Antibody Fv designs against a DeoR family transcriptional regulator

The starting design was an antibody Fv that sat across the helices of a DeoR family transcriptional regulator and reached over to the neighboring loops and strand. Nothing was tested at the bench: the structures and all effects on binding were computed predictions.

Target, possibly a single domain of the protein: MSARDRQQAIRRLFAQQPGPLRTGQVWQYCRAHGLAPCRATVRRDLEKLTARGVLRPEGPENARVYWLRFGGDR

Starting design: VH: EVQLVESGGGLVQPGRSLTLSCGASGFTFSDSNMHWVRQAPGKGLEWVSGIRYDGSAIGYADSVKGRFIISRDNAKNSLYLHMRSLTAEDTALYYCAKYTITLDEGFTYDSYWGQGTLVTVSS VL: QSVLTQPPSVSAAPGQKVAISCSGSTSKLRNQYVSWYQQFPGTAPKLLLYDNKFRASGIPDRFSGSKSGTSATLGITGLQTGDEAVYFCSTLDLSKDKWLFGGGTKLTVL

Predicted complex (target, then binder):
Amino acid sequence: MSARDRQQAIRRLFAQQPGPLRTGQVWQYCRAHGLAPCRATVRRDLEKLTARGVLRPEGPENARVYWLRFGGDR
Amino acid sequence: EVQLVESGGGLVQPGRSLTLSCGASGFTFSDSNMHWVRQAPGKGLEWVSGIRYDGSAIGYADSVKGRFIISRDNAKNSLYLHMRSLTAEDTALYYCAKYTITLDEGFTYDSYWGQGTLVTVSS
Amino acid sequence: QSVLTQPPSVSAAPGQKVAISCSGSTSKLRNQYVSWYQQFPGTAPKLLLYDNKFRASGIPDRFSGSKSGTSATLGITGLQTGDEAVYFCSTLDLSKDKWLFGGGTKLTVL
């Protein structure tokens, strides 16, 4: 499964459940679909999606949650 | 327990307006995307409109765009559908609906629907 | 017009199995996840399957789903008279910001 396919699946998750979601919760979704080997892969994806304006983060690093940003599911 | 209760349906003449309401309880309404889905008598399901949890994004089916306005009031846990220029094609049972993805140990998905409120557009 | 095409009806005897198809225009369904809903007369739809193959809470494993390319399939084995209902496929079209439903398939158990 490519990183593109995984990140698109994460976008689809947020289109249906816009937040708040922790890295561990997104990891549970990815693990159930066989999309990622570990939590760290998902954390990097969430950081990339945040940098691209798809998601907005909220809270300190140890309690960070993510929300779908306006139009971010497109 | 999640509850969605629609109201405001009734018999109206073509060309008139009507506002539907959906009262929500049993979950954090301000965290949920919400939708209206309708079903004409004896017909299939048709998504009408959806609104993001914070009101920042709205979608409409082509059949209602320009005539219907979805809105929400998170302080009142309420979802609305303002319908203008009604025609017989708008006759349907209107559902307030959402879906929830729970991500704890594993992954589950559920949908929640109200009982529906009937709108009949007839001369 | 519905983007998702389902047969209008299917039937089989109790204890048998059926498959209900859902096909879309090629580009849209290929990269979309499909959900399935069950609706009994006079009631709201109930989620059966989501993300092509996962069962909703309380749904027995005789309900199954798969997706290949532009086609999705709901399979029901060990048919019971209580399975008689209308079944809808559904997808979220992210490109158009729409929640799409198929036309529905009426299952008759004879």
């Amino acid at each position: 499964m490519s990183a593109r396919d995984r990140q698109q699946a994460i976008r689809r998750l947020f289109a249906q459940q816009p937040g708040p979601l922790r890295t561990g919760q997104v990891w549970q979704y990815c693990r159930a679909h066989g999309l990622a080997p570990c939590r760290a892969t998902v954390r990097r994806d969430l950081e990339k999606l945040t940098a691209r304006g798809v998601l907005r983060p909220e809270g300190p690093e140890n309690a960070r949650v993510y929300w779908l940003r306006f139009g971010g599911d497109r | 327990e999640v509850q969605l209760v629609e109201s405001g349906g009734g018999l109206v003449q073509p060309g008139r307006s009507l506002t539907l309401s959906c009262g929500a309880s049993g979950f954090t309404f301000s965290d949920s995307n919400m939708h209206w889905v309708r079903q004409a008598p004896g017909k299939g399901l048709e998504w009408v409109s959806g609104i993001r949890y914070d009101g920042s994004a709205i979608g409409y089916a082509d059949s209602v765009k320009g005539r219907f306005i979805i809105s929400r009031d998170n302080a009142k846990n309420s979802l609305y559908l303002h319908m203008r220029s009604l025609t017989a094609e708008d006759t349907a049972l209107y559902y307030c609906a959402k879906y929830t993805i729970t991500l704890d140990e594993g992954f589950t998905y559920d949908s929640y629907w109200g009982q529906g409120t009937l709108v009949t557009v007839s001369s | 017009q519905s983007v998702l095409t389902q047969p209008p009806s299917v039937s089989a005897a109790p204890g048998q199995k059926v498959a209900i198809s859902c096909s879309g225009s090629t580009s849209k369904l290929r990269n979309q996840y499909v959900s399935w809903y069950q609706q009994f007369p006079g009631t709201a739809p109930k989620l059966l399957l989501y993300d092509n193959k996962f069962r909703a809470s309380g749904i027995p494993d005789r309900f199954s789903g798969s997706k290949s390319g532009t086609s999705a399939t709901l399979g029901i084995t060990g048919l019971q008279t209580g399975d008689e209902a209308v079944y809808f496929c559904s997808t979220l079209d992210l490109s158009k910001d729409k929640w799409l439903f198929g036309g529905g398939t009426k299952l008759t158990v004879l």

Numbering runs sequentially along each chain, and residues not marked heavy or light belong to the target. Heavy CDR-H3 covered the helical surface around Q16, Q25, Y29 and H33, while the light chain met R12, Q16 and H33 alongside it. Heavy CDR-H1 and CDR-H2 lay against P18, W67, L68 and F70. Salt bridges joined heavy R52 to D73 and light D97 to R74.

1. Changing L to I at light position 94, in CDR-L3, left the ranking about the same. The leucine had rested against the target's R12, and the isoleucine touched both R12 and A15. The site appeared to accept either branched hydrocarbon, and the starting design remained the running best.

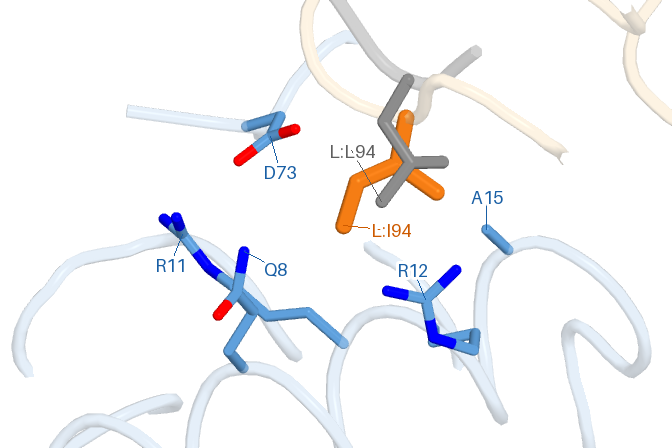
L to I at light position 94 near target R12 and A15, with the old side chain in gray, the new one in orange and target residues in blue. The close-ups each come from a single predicted structure, whose polar contacts are dashed; a bond that most other predictions lack is treated as absent in the text.

2. With N to S at heavy position 33, the design was predicted to bind far worse. This CDR-H1 asparagine had hydrogen-bonded to the target backbone at A15 and leaned on P18. The serine variant could not be placed reliably, so its contacts were unknown, but a shorter side chain probably could not span that gap. Asparagine stayed.

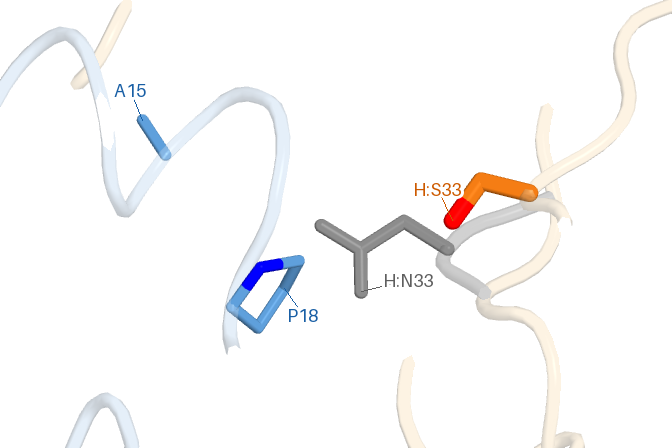
N to S at heavy position 33, with target A15 and P18.

3. The change F to M at heavy position 107 was computed to be favorable. Methionine met the same helical patch as phenylalanine, formed by the target's Y29, A32 and H33. Elsewhere in CDR-H3, heavy I101 gained a backbone hydrogen bond to Q17, and heavy D104 gained a salt bridge to R22 and a hydrogen bond to Q25. Heavy L103 lost touch with L21, and heavy Y109 no longer nestled against Q16. A flexible side chain may have let the loop settle better than a rigid ring had. This design became the running best.

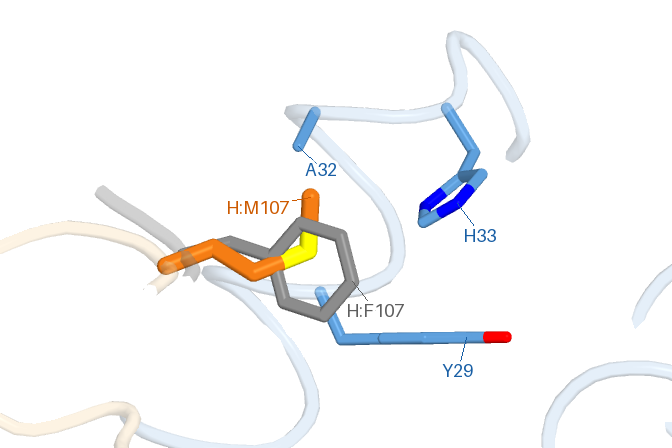
F to M at heavy position 107, with target Y29, A32 and H33.

4. The design with G to S at heavy position 106 ranked lower than the running best. Its backbone hydrogen bond to the target's Q28 survived, but the surrounding network shifted. New hydrogen bonds formed to Q17, Q25 and Y29, while the links from heavy I101 to Q17 and heavy D104 to R22 disappeared. CDR-H3 may have needed the backbone freedom of glycine, which was retained.

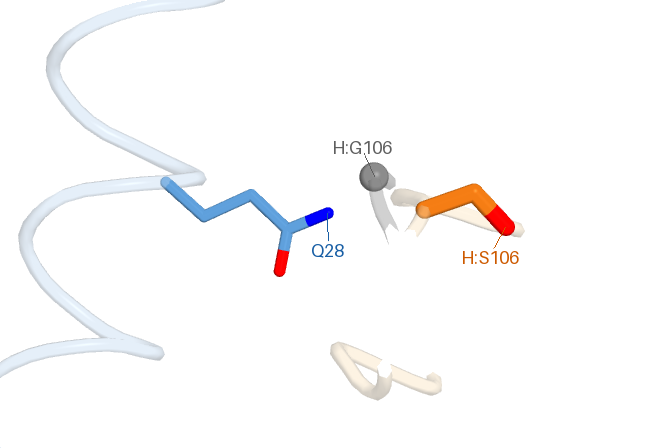
G to S at heavy position 106, with target Q28.

5. After Y to F at light position 33, the modelled interface deteriorated. The CDR-L1 ring still lay against the target's H33 and now touched R12 too, but the salt bridges from heavy D104 to R22 and light D97 to R74 were lost. The missing hydroxyl had made no evident hydrogen bond, so the local contacts did not explain the result. Tyrosine was kept.

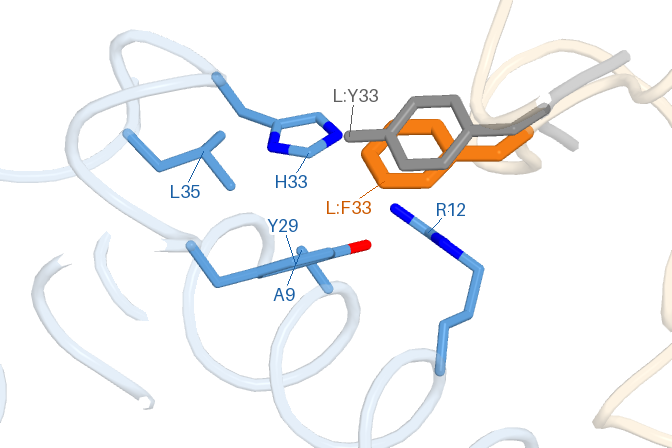
Y to F at light position 33, with target R12, Y29 and H33.

6. Changing S to K at heavy position 56 gave a design predicted to bind more weakly. Both residues touched the target's F70 from CDR-H2, but with lysine the salt bridges to D73 and R74 were gone. A long, positive side chain near heavy R52 may have unsettled this charged edge of the interface. The change was dropped.

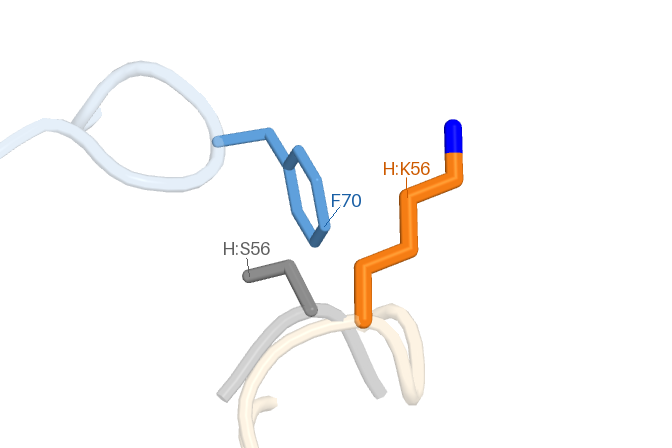
S to K at heavy position 56, with target F70.

7. The change D to Y at light position 51 was computed to be strongly unfavorable. The CDR-L2 aspartate had sat against the target's H33 and hydrogen-bonded to it. No trustworthy complex emerged with tyrosine. Replacing a compact carboxylate with a bulky ring plausibly cost both the bond and the fit, and aspartate stayed.

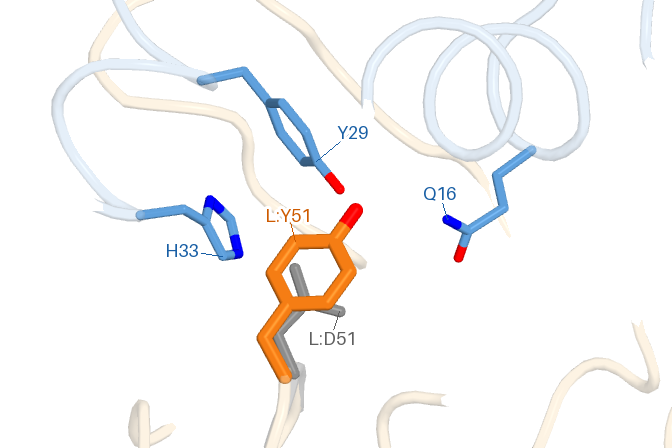
D to Y at light position 51, laid onto the earlier design's pose, with target Q16, Y29 and H33.

8. With L to K at light position 94, the design ranked lower. Leucine had touched the target's R12 and A15 in the running best, whereas lysine reached only A15. Since isoleucine had been tolerated, the likely trouble was a positive charge beside the arginine. Leucine was retained.

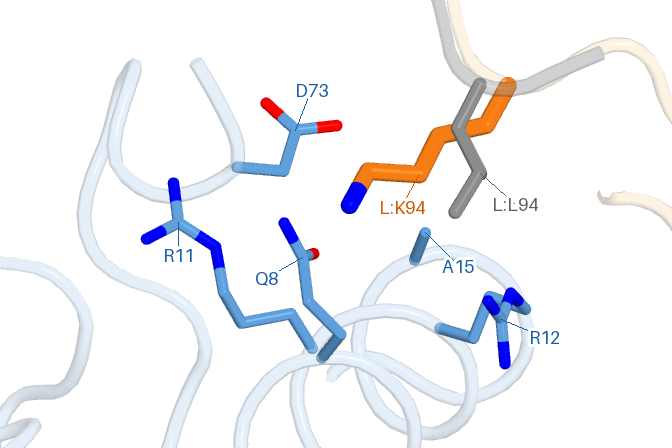
L to K at light position 94, with target R11, R12 and A15.

9. The design carrying L to S at light position 92 was predicted to bind worse. This CDR-L3 leucine had pressed against the target's Q16, which serine only grazed. The links from heavy D104 to R22 and heavy G106 to Q28 also went. Nonpolar bulk here seemed to help seat the helix, so leucine stayed.

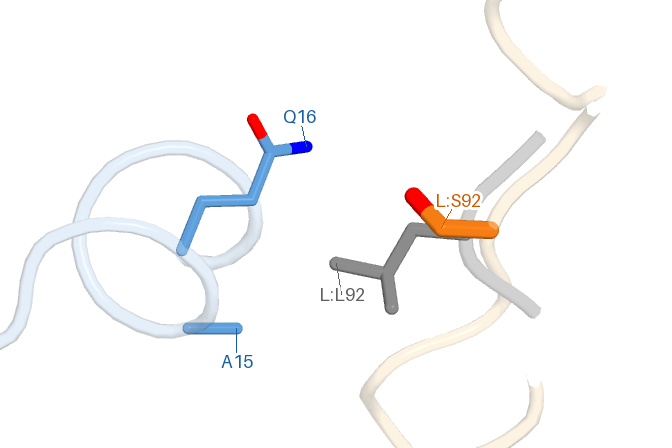
L to S at light position 92, with target A15 and Q16.

10. Changing N to G at heavy position 33 sent the design far lower in the ranking. As with serine, the binding arrangement was uncertain. Glycine had no side chain to reach the target's A15 backbone or cover P18, and together the variants suggested that the length and amide of asparagine mattered. The running best stood.

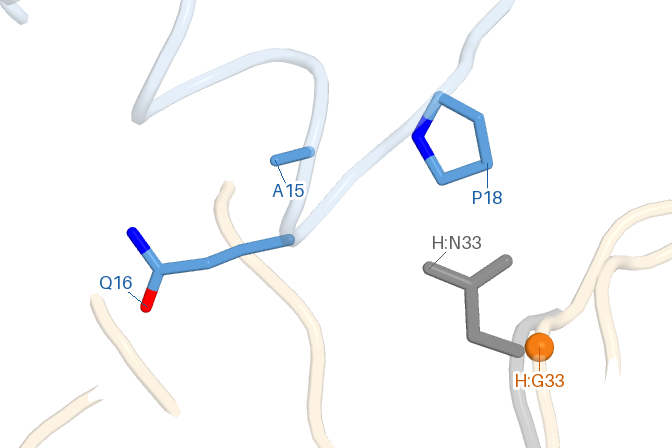
N to G at heavy position 33, laid onto the earlier design's pose, with target A15, Q16 and P18.

11. The change D to E at heavy position 31 was computed to be roughly neutral. Aspartate had skimmed the target's P18, G19, P20 and W67 from CDR-H1, and the longer glutamate made fuller contact with P20 and W67. An acid probably had little to gain from these largely nonpolar partners. The change was not carried forward.

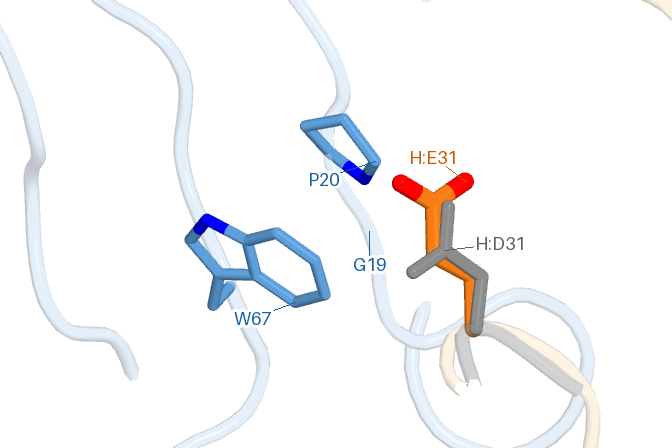
D to E at heavy position 31, with target G19, P20 and W67.

12. With D to K at heavy position 104, the design was predicted to bind far more weakly. The CDR-H3 aspartate had paired with the target's R22 and hydrogen-bonded to Q25. The lysine variant had no dependable placement, but reversing the charge would be expected to turn attraction to R22 into repulsion. Aspartate was kept.

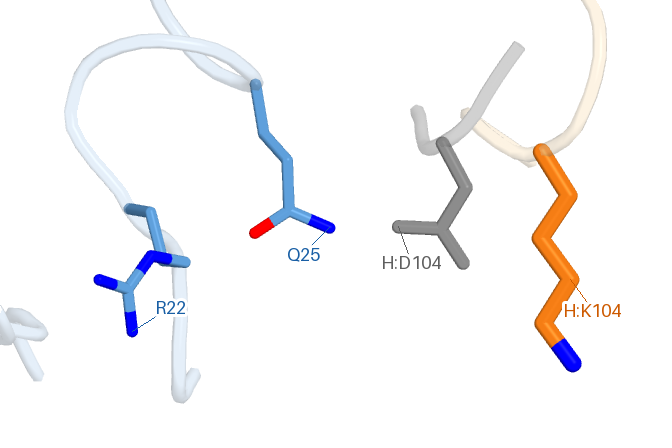
D to K at heavy position 104, with target R22 and Q25.

13. The modelled interface deteriorated sharply after I to H at heavy position 101. Isoleucine had fitted among the target's L13, Q16 and Q17. Histidine touched L13, Q16 and Y29 and kept the backbone hydrogen bond to Q17, while heavy D104 lost its salt bridge to R22. The polar imidazole may have been a poor match for the greasy surface of L13 and Y29, although the contacts hardly accounted for so large a drop. It was discarded.

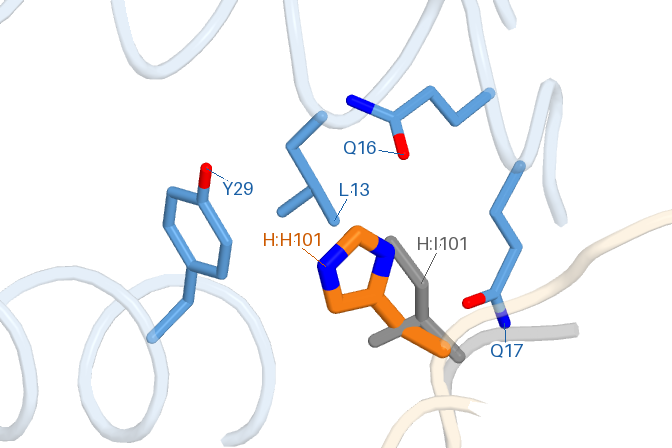
I to H at heavy position 101, with target L13, Q16, Q17 and Y29.

14. Changing Y to N at heavy position 53 gave a design predicted to bind better. Tyrosine had touched the target's P18 and W67 and hydrogen-bonded to the L68 backbone, whereas asparagine kept only P18. Its neighbors gained, however: heavy N33 bonded to the Q16 backbone, heavy R52 met L68, and heavy D54 met F70. Light D97 also moved away from the like-charged D73. Removing the ring may have let CDR-H1 and CDR-H2 sit closer. This became the running best.

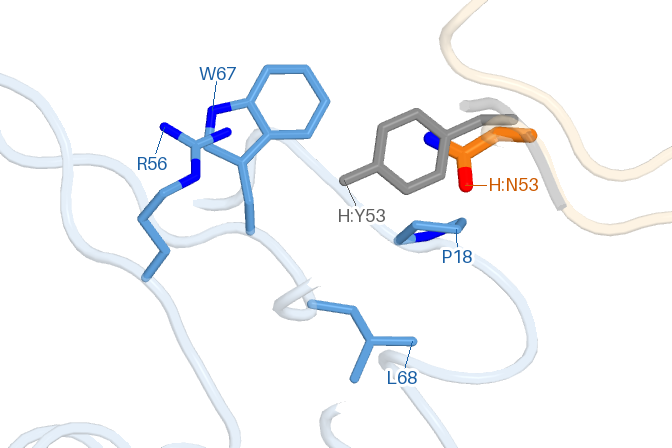
Y to N at heavy position 53, with target P18, W67 and L68.

15. The design with I to Y at heavy position 101 ranked higher still. Tyrosine traded side-chain contact with the target's Q16 and Q17 for Y29, keeping L13 and the backbone bond to Q17. Heavy T100 gained a hydrogen bond to Q17, though heavy D54 left F70 and light D97 again approached D73. Histidine had also reached Y29, so that contact alone was not the explanation. The larger, more hydrophobic ring probably filled the space better. Tyrosine was carried forward in the new running best.

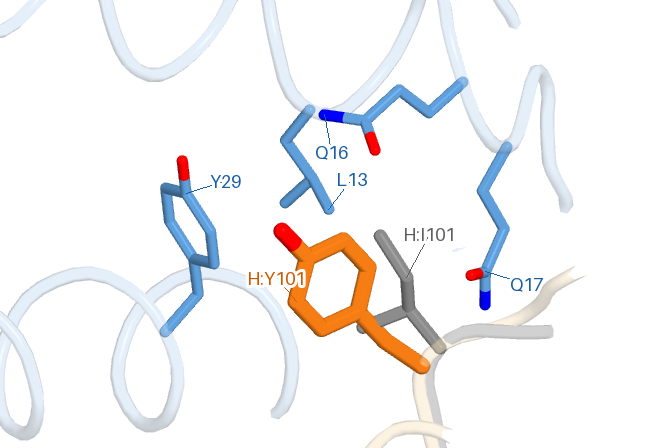
I to Y at heavy position 101, with target L13, Q16, Q17 and Y29.

16. The change Y to G at heavy position 101 was computed to be highly unfavorable. Glycine only brushed the target's Q17, giving up the backbone bond and the contacts with L13 and Y29, and heavy L103 came away from Q28. An empty pocket and a looser loop were the likely causes. Tyrosine stayed.

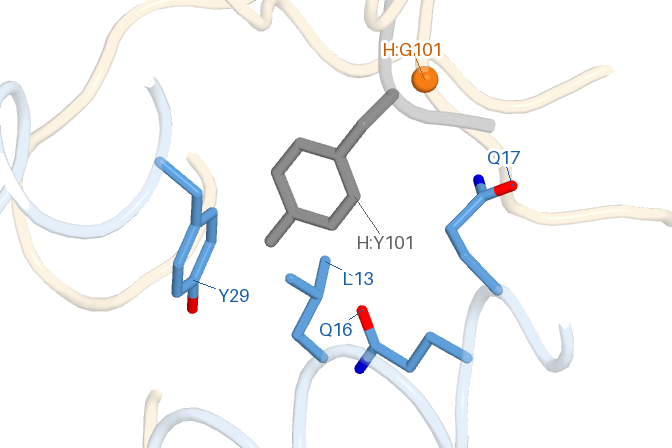
Y to G at heavy position 101, with target L13, Q16, Q17 and Y29.

The best design overall was design 15, which combined F to M at position 107, Y to N at position 53 and I to Y at position 101, all in the heavy chain. It ranked far higher than the start, and its interface was predicted with confidence.

Final design: VH: EVQLVESGGGLVQPGRSLTLSCGASGFTFSDSNMHWVRQAPGKGLEWVSGIRNDGSAIGYADSVKGRFIISRDNAKNSLYLHMRSLTAEDTALYYCAKYTYTLDEGMTYDSYWGQGTLVTVSS VL: QSVLTQPPSVSAAPGQKVAISCSGSTSKLRNQYVSWYQQFPGTAPKLLLYDNKFRASGIPDRFSGSKSGTSATLGITGLQTGDEAVYFCSTLDLSKDKWLFGGGTKLTVL

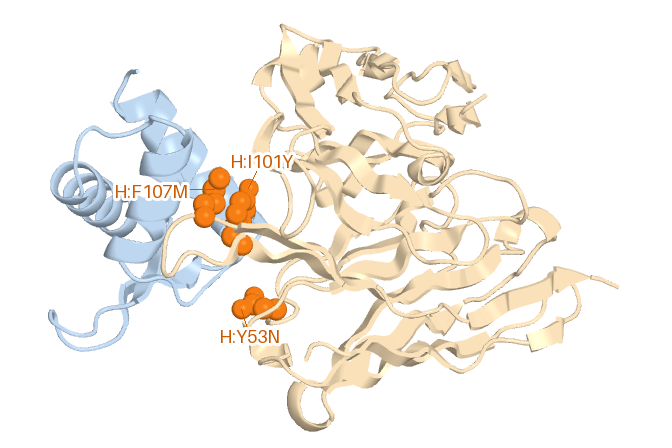
The whole final complex, with the target in pale blue, the binder in pale orange and the side chains that differ from the start as orange spheres.

Against this target, the predictions favored a CDR-H3 fitted closely to the helices: a large, mostly hydrophobic ring at heavy 101 against L13 and Y29, flexible methionine at heavy 107 over Y29, A32 and H33, and glycine at heavy 106 beside Q28. They also favored short polar anchors, with asparagine at heavy 33 for the A15 and Q16 backbone, aspartate at light 51 for H33, and aspartate at heavy 104 for Q25, although its salt bridge to R22 was absent from the final model. Around this core they preferred asparagine to tyrosine at heavy 53, tyrosine to phenylalanine at light 33, leucine at light 92, and leucine or isoleucine at light 94. The changes to avoid were lysine at heavy 56, heavy 104 or light 94, smaller residues at heavy 33 or light 92, a bulky ring at light 51, and histidine or glycine at heavy 101.